Mutating a minibinder against a ParB/Sulfiredoxin domain-containing protein

Target, from Gammaproteobacteria: MRTDVKLVSIKDLYPHEETDPINFAVLLDKINQEGQWRIPLIIDRDTGIIMDGHHRYNVAAILGFSVVPCYEMSYLSEKVIILDWKTGAPFCYKRIIDYVKSGRVFPPKTTRHYFTEIFDAVRINLNELY

Starting binder: MVSKEELRRLIVSLIKAIAQVLAKGDLEGLFSEVKEAAEKYGFELKSVKVKESKDGLANVRVYLYDPNGNPLELPFTFYEN

Computed backbone of the complex, before any changes:
Amino acid sequence: MRTDVKLVSIKDLYPHEETDPINFAVLLDKINQEGQWRIPLIIDRDTGIIMDGHHRYNVAAILGFSVVPCYEMSYLSEKVIILDWKTGAPFCYKRIIDYVKSGRVFPPKTTRHYFTEIFDAVRINLNELY
Amino acid sequence: MVSKEELRRLIVSLIKAIAQVLAKGDLEGLFSEVKEAAEKYGFELKSVKVKESKDGLANVRVYLYDPNGNPLELPFTFYEN
């Protein structure tokens, strides 16, 4: 079970995929209503690329947060499994790094990240994230 | 000994089975689907434990025996996206 959450500067985080607007609005309302951040992002430690949590990243940006709660994984770890969203075939992480380095993001529902790890939810007051 | 390649194929098989069940919105058939996925690669399912939260996070632990009879525990976290 992972309990080692870090508050990472939002400037060091890089989305790799565009998001669906409908899920953003629902999540924004939930976070504002609760006043707490519950589900940390999952990021690659070496690049800051977001593996999971693009909508939460967008919420953080809209609310003006300077830091975002994250769990760090590595694309070099066997605990990170990436599949093509549509086909379920393996997706090479190097394609993700290359895309982000070129200033691009994939369309929504291009990749799906899975983890052979247990991540805990947190209870971080939003006032700590500014 | 189970090779890294065998383990990876098992893991992907389990991921697809669990994700399919979770997408239905109930856990009916979880044990049977995971059992089928494990047996495809010669692993024996002992049990599957799920902890869901209202935050859209599901923690799943799969307890197995490998083809040599050795116990294996595989943890997973699934997110609603």

Every structure and binding outcome here is computed, and none is measured.

Binding by the K4R/T77V mutant is predicted to fall far below that of the starting binder, the first template. No reliable pose emerges. In the template, K4 on helix 1 forms a salt bridge with target E78, while T77 on strand 3 pairs its backbone with target F115 and E117 and hydrogen-bonds through its side chain to the backbone of E117 and F119. Arginine keeps the charge but valine lacks the hydroxyl, making T77V the likelier cause.

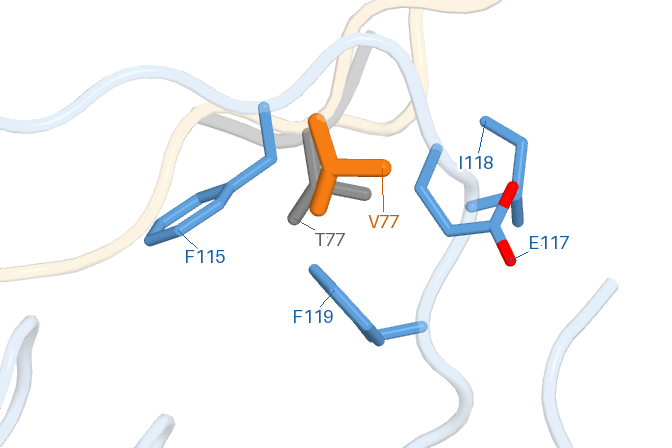
T77V laid onto the template's pose near target F115, E117 and F119, with the old side chain gray, the new one orange and target residues blue. In every panel, a dashed line is a polar contact in that particular model; only those that persist from model to model count as bonds in the text.

The predicted affinity of I15V/N81Y trails the template's by a wide margin, and the complex has no dependable pose. Binder I15, on helix 1, rests against target I81 and Y114, whereas the terminal N81 only grazes the target. A shortened hydrophobic contact or a bulky tail could each be responsible.

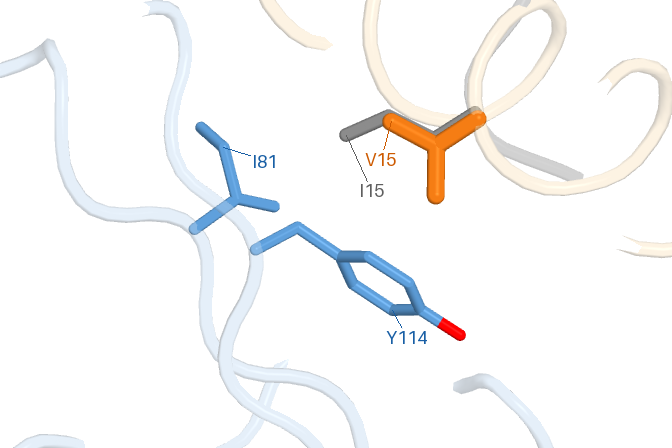
I15V beside target I81 and Y114.

In predicted binding, K4R/D55Y is improved, and it becomes the template. R4 keeps the salt bridge to target E78. In the binder's loop, D55 formed salt bridges with target K30 and R38 but sat near the like-charged E34. Y55 hydrogen-bonds to R38 and still lies against R38 and I39. Relief of that repulsion may help, although neither mutation is isolated.

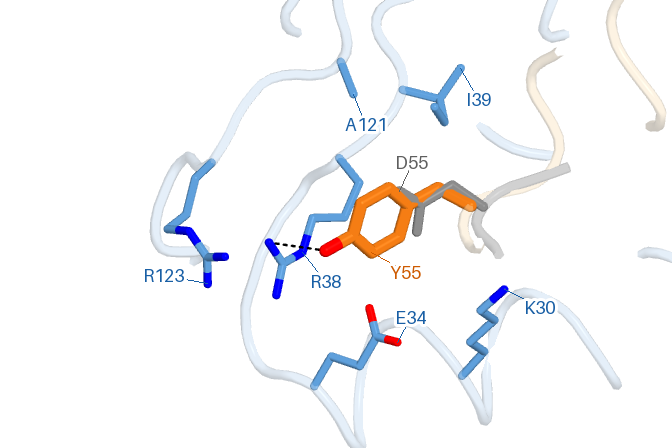
D55Y among target K30, E34, R38 and I39.

Here Y55L raises predicted binding and is carried forward. Leucine gives up the hydrogen bond to target R38 but stays against R38 and I39. A good nonpolar fit to I39 and the aliphatic part of the arginine appears to matter more than that bond.

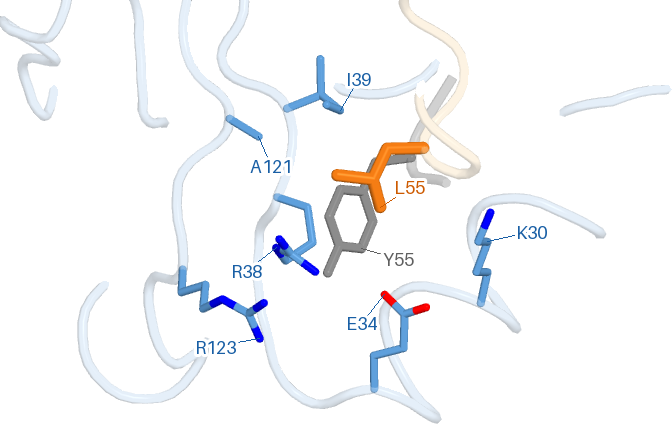
Y55L beside target R38 and I39.

In the N59P mutant, modelled recognition of the target is much poorer. Both residues touch target I118 from strand 2, so the contacts do not explain the drop. Proline lacks a backbone NH and may distort the strand.

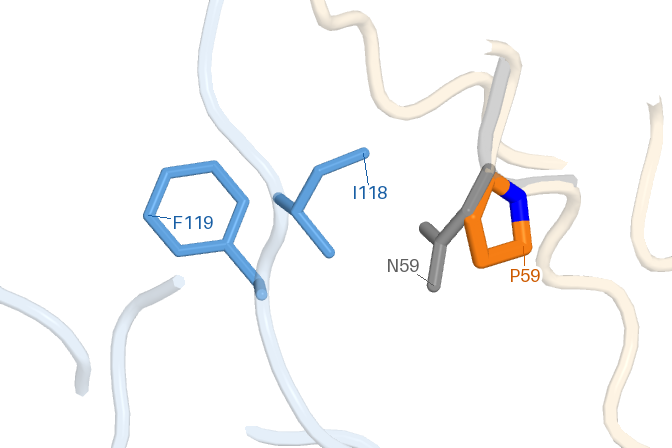
N59P next to target I118 and F119.

When introduced into the template, R61E/T77E is expected to impair binding severely. The binder adopts a different pose, and position 61 on strand 2 loses its faint contact with target I118. E77 forms a backbone hydrogen bond to target R112, but T77's bonds to F115, E117 and F119 are gone and the new carboxylate lies near target D52. Lost strand pairing and charge repulsion plausibly both contribute.

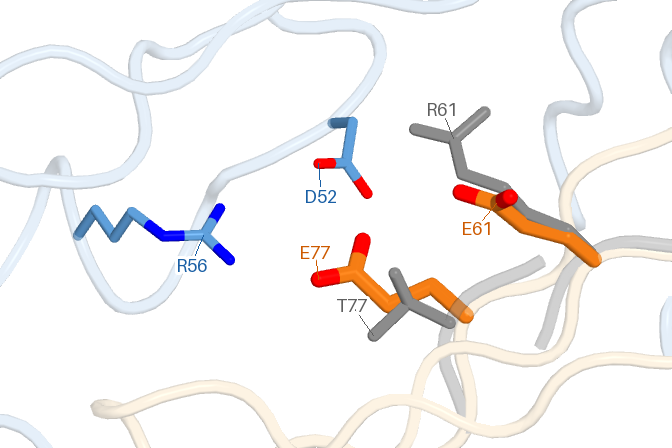
T77E and R61E with target D52 and R56, the old binder laid onto the new pose.

Computed binding by P75A/Y79R resembles that of the template, which is retained. On strand 3, A75 preserves proline's backbone bond to target E117 and its contact with I118. Y79 nestled among target I39, I42, D52, F115 and F119; R79 stays against I42, forms a salt bridge with D52 and hydrogen-bonds to the backbone of P40. These polar gains may offset the lost ring contacts and the loss of binder T77's bond to target F115.

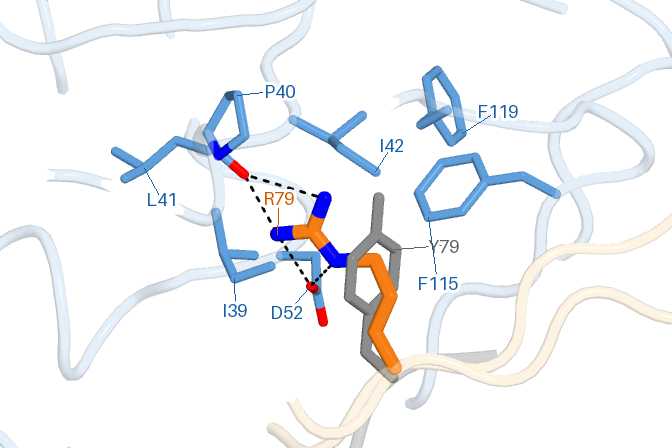
Y79R among target I39, P40, I42, D52, F115 and F119.

The affinity predicted for L55M/N81G is far below the template's. M55 keeps leucine's contacts with target R38 and I39 and adds a backbone hydrogen bond to R56. G81 trades light contact with target W85 and R112 for a brush with H55. Both new residues are more flexible, which may be costly, but the contacts offer no clear explanation.

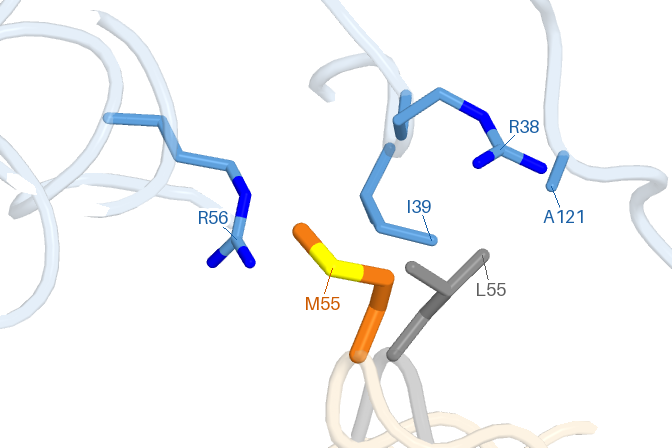
L55M near target R38, I39 and R56.

Binding-wise, L55V/F76I is predicted to be strongly impaired. V55 still meets target R38 and I39. On strand 3, F76 lay against target T116, whereas I76 only skims F115 through I118. Smaller side chains may loosen both sites.

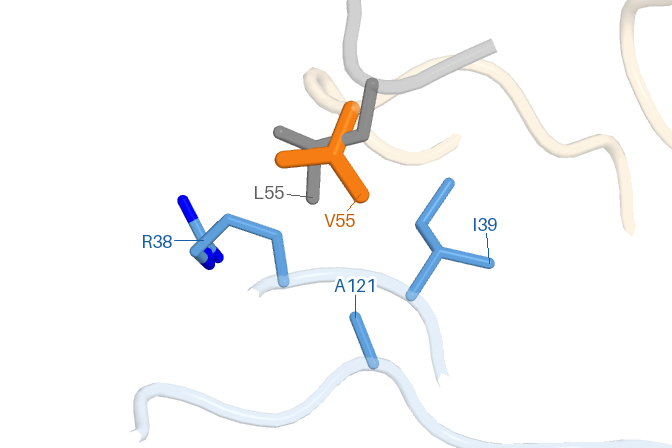
L55V beside target R38 and I39.

Here L55I lowers predicted binding. Isoleucine has leucine's size and reaches the same target residues, R38 and I39, so the contacts leave the result unexplained. Branching next to the backbone may suit this loop less well.

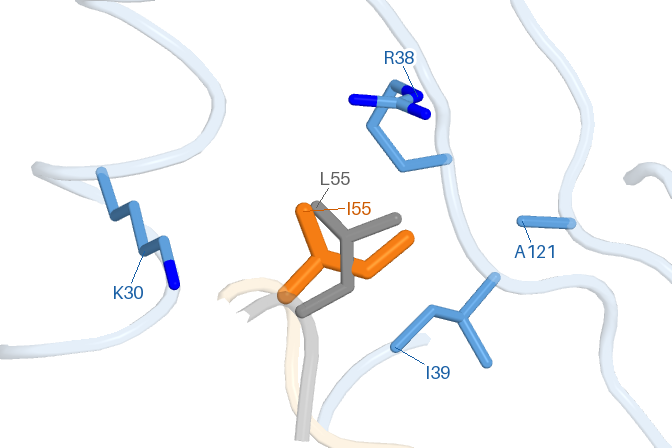
L55I with target K30, R38 and I39.

In V12M/N81W, computed recognition of the target is much poorer. On helix 1, M12 adds target G88 to valine's contact with L83, and the formerly loose tail now sets W81 against target N23, V26, L27 and K30. The pose shifts: binder R8 reaches target L83 and P90, and binder I11 moves to target Y114, leaving T116. Binder I11 and I15 both lose target I81. The added bulk seems to buy peripheral contacts at the cost of the helix's original seat.

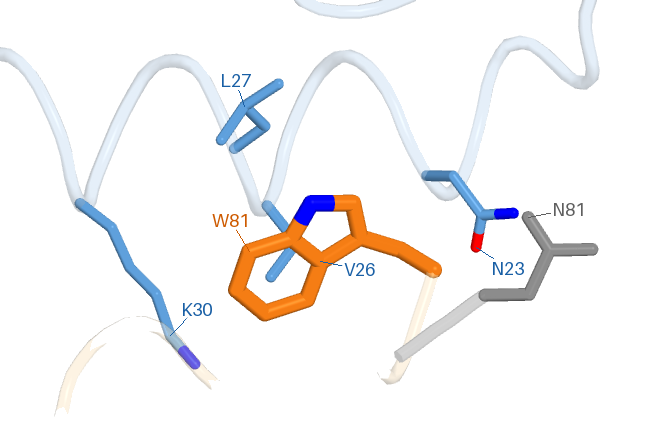
N81W against target N23, V26, L27 and K30, the old binder laid onto the new pose.

Introducing R8Q/L55R is expected to impair binding greatly. Neither residue at position 8 on helix 1 holds a steady target contact. R55 still lies against target R38 and I39 and gains a salt bridge with E34, but brings positive charge close to R38. With opposite charges side by side, this patch may penalize either sign, though R8Q could also contribute.

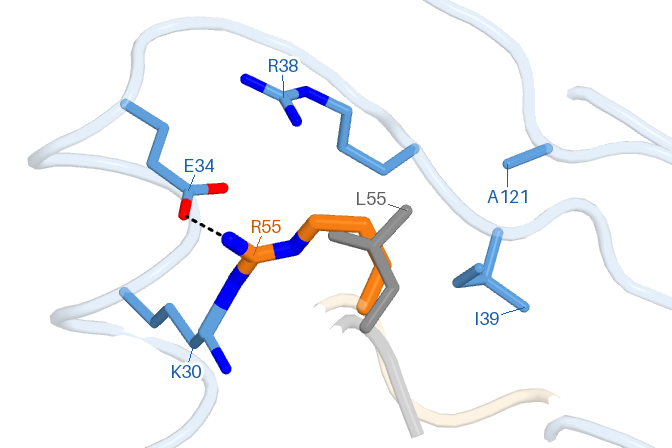
L55R among target K30, E34, R38 and I39.

Binding by L55V alone is predicted to trail that of the template. Contacts with target R38 and I39 persist, as with isoleucine, again suggesting that branching near the backbone fits poorly. The loss is smaller than for L55V/F76I, implying that F76I does harm of its own in that pair.

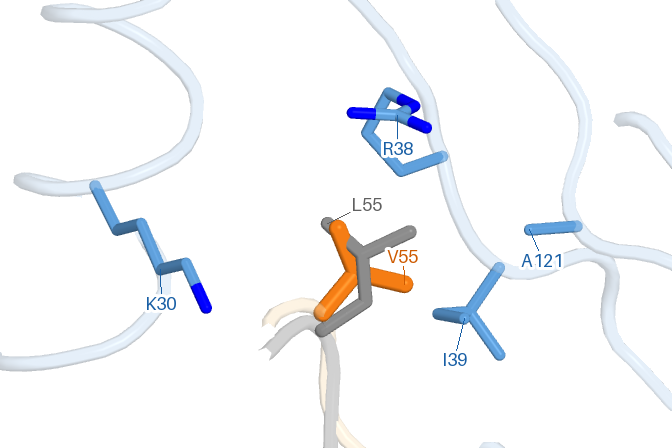
L55V with target K30, R38 and I39.

The modelled affinity conferred by N81H is lower than the template's. Asparagine lightly touches target W85 and R112, and histidine has no lasting contact. So small a change hardly explains the result, but it cautions against treating the binder's last residue as free to vary.

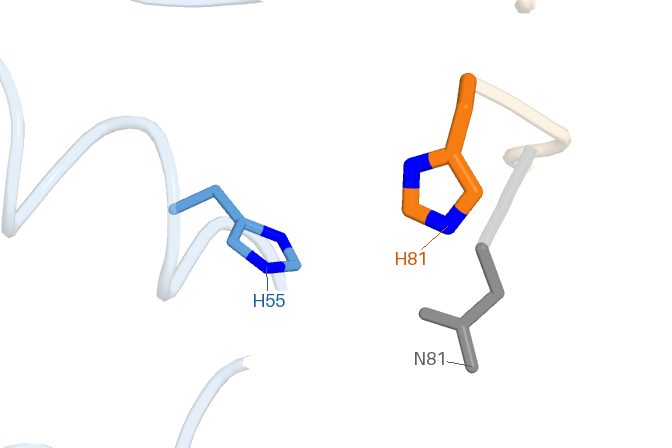
N81H near target H55, the old binder laid onto the new pose.

In predicted binding, V12A/L57S is badly impaired, with no reliable pose. In the template, V12 contacts target L83 and L57 on strand 2 contacts target I39. The mutations strip hydrophobic surface from two separate patches, and either loss may be decisive.

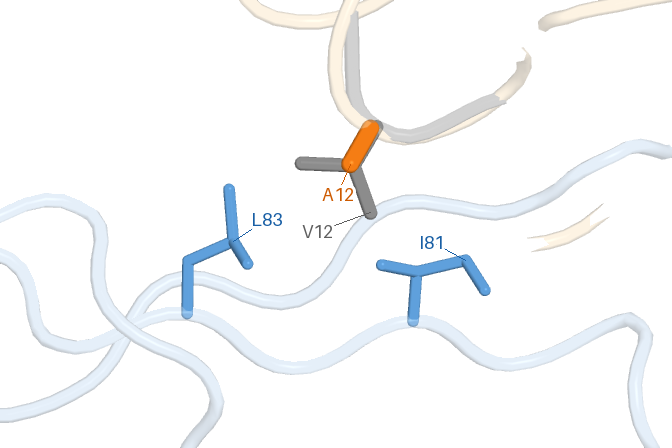
V12A laid onto the template's pose near target I81 and L83.

Here R8E/N59R lowers computed binding. Position 8 still has no steady target contact. R59 keeps target I118 and gains a salt bridge with D120 and a hydrogen bond to the backbone of F119, while binder Y79 loses contact with F119. That loss, or the charge reversal on helix 1, may outweigh the new bonds.

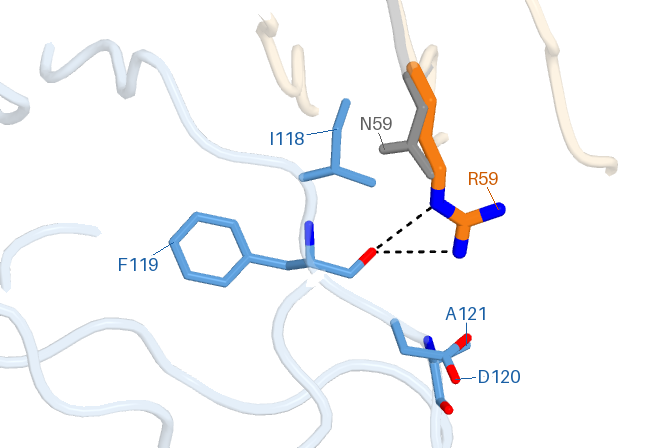
N59R beside target I118, F119 and D120.

In N59V/P75H, predicted recognition of the target is far poorer, and no trustworthy pose is found. Binder N59 and P75 both touch target I118 in the template, and P75 also pairs with the backbone of E117. Since alanine at 75 is tolerated alongside Y79R, proline itself seems dispensable; histidine's bulk or the loss of asparagine may be the problem.

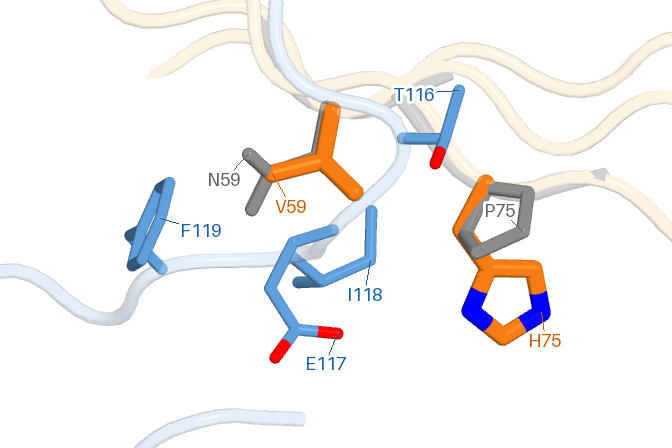
P75H and N59V laid onto the template's pose along target T116 to F119.

When introduced into the template, I15M is predicted to impair binding sharply, leaving no dependable pose. Isoleucine sits against target I81 and Y114. Methionine is also hydrophobic but is longer, unbranched and more flexible, so this site probably demands a particular shape.

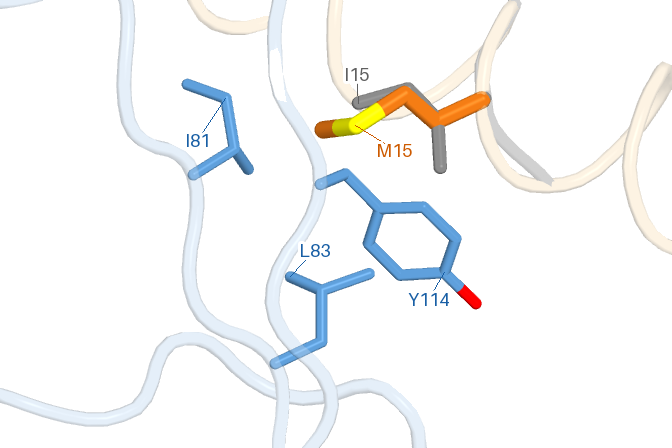
I15M laid onto the template's pose near target I81, L83 and Y114.

Binding by Y41H/Y79F is predicted to surpass that of the template, and both mutations are kept. Position 41 on helix 2 has no steady target contact before or after. F79 retains tyrosine's contacts with target I39, I42, D52, F115 and F119, though not its backbone bond to R112, and binder R61 settles against target I118. Removing a hydroxyl may suit this largely nonpolar pocket, but an indirect effect of Y41H cannot be excluded.

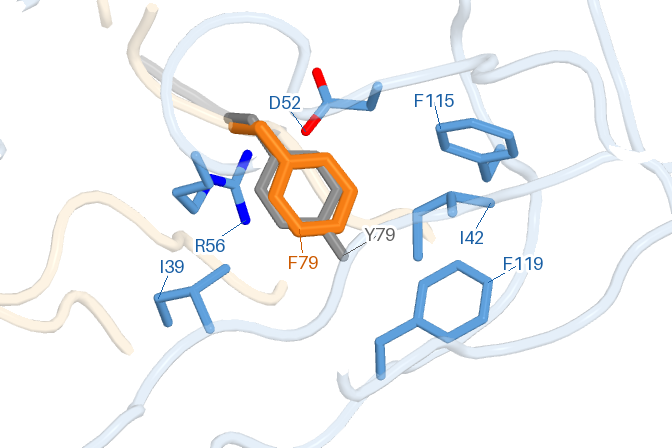
Y79F among target I39, I42, D52, F115 and F119.

This mutant is the best overall. It differs from the start by K4R/Y41H/D55L/Y79F, has a confidently modelled interface and is predicted to bind far better.

Final binder: MVSREELRRLIVSLIKAIAQVLAKGDLEGLFSEVKEAAEKHGFELKSVKVKESKLGLANVRVYLYDPNGNPLELPFTFFEN

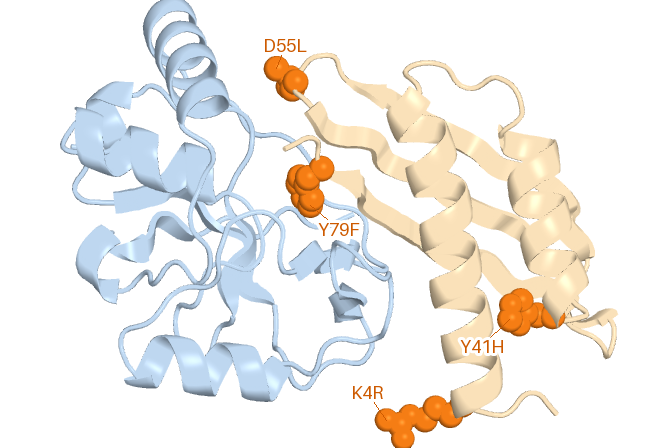
The final complex, with the target pale blue, the binder pale orange and side chains that differ from the start as orange spheres.

The predictions favor a binder that pairs strand 3 with target F115 to E117, with threonine at 77 bonding to the target backbone. Around it, they favor F76 against target T116, F78 against Y114, and phenylalanine at 79 in the pocket of I39, I42, F115 and F119, where arginine reaching D52 may be a workable alternative. Binder N59, R61 and a compact residue at 75 cover target I118. On helix 1, the preferred arrangement sets I11, V12 and especially I15 on the hydrophobic surface of target I81, L83 and Y114, with a positive residue at 4 facing E78 and K16 bonding to the backbone of G88. At target R38 and I39, it is leucine at 55, supported by L57.

The predictions disfavor methionine at 15, proline at 59, and valine or isoleucine at 55. Less certainly, since the evidence comes mostly from paired mutations, they argue against charge at 55, shrinking the hydrophobic contacts, and replacing T77 or the terminal N81. Extra salt bridges and new peripheral contacts do not by themselves raise predicted binding.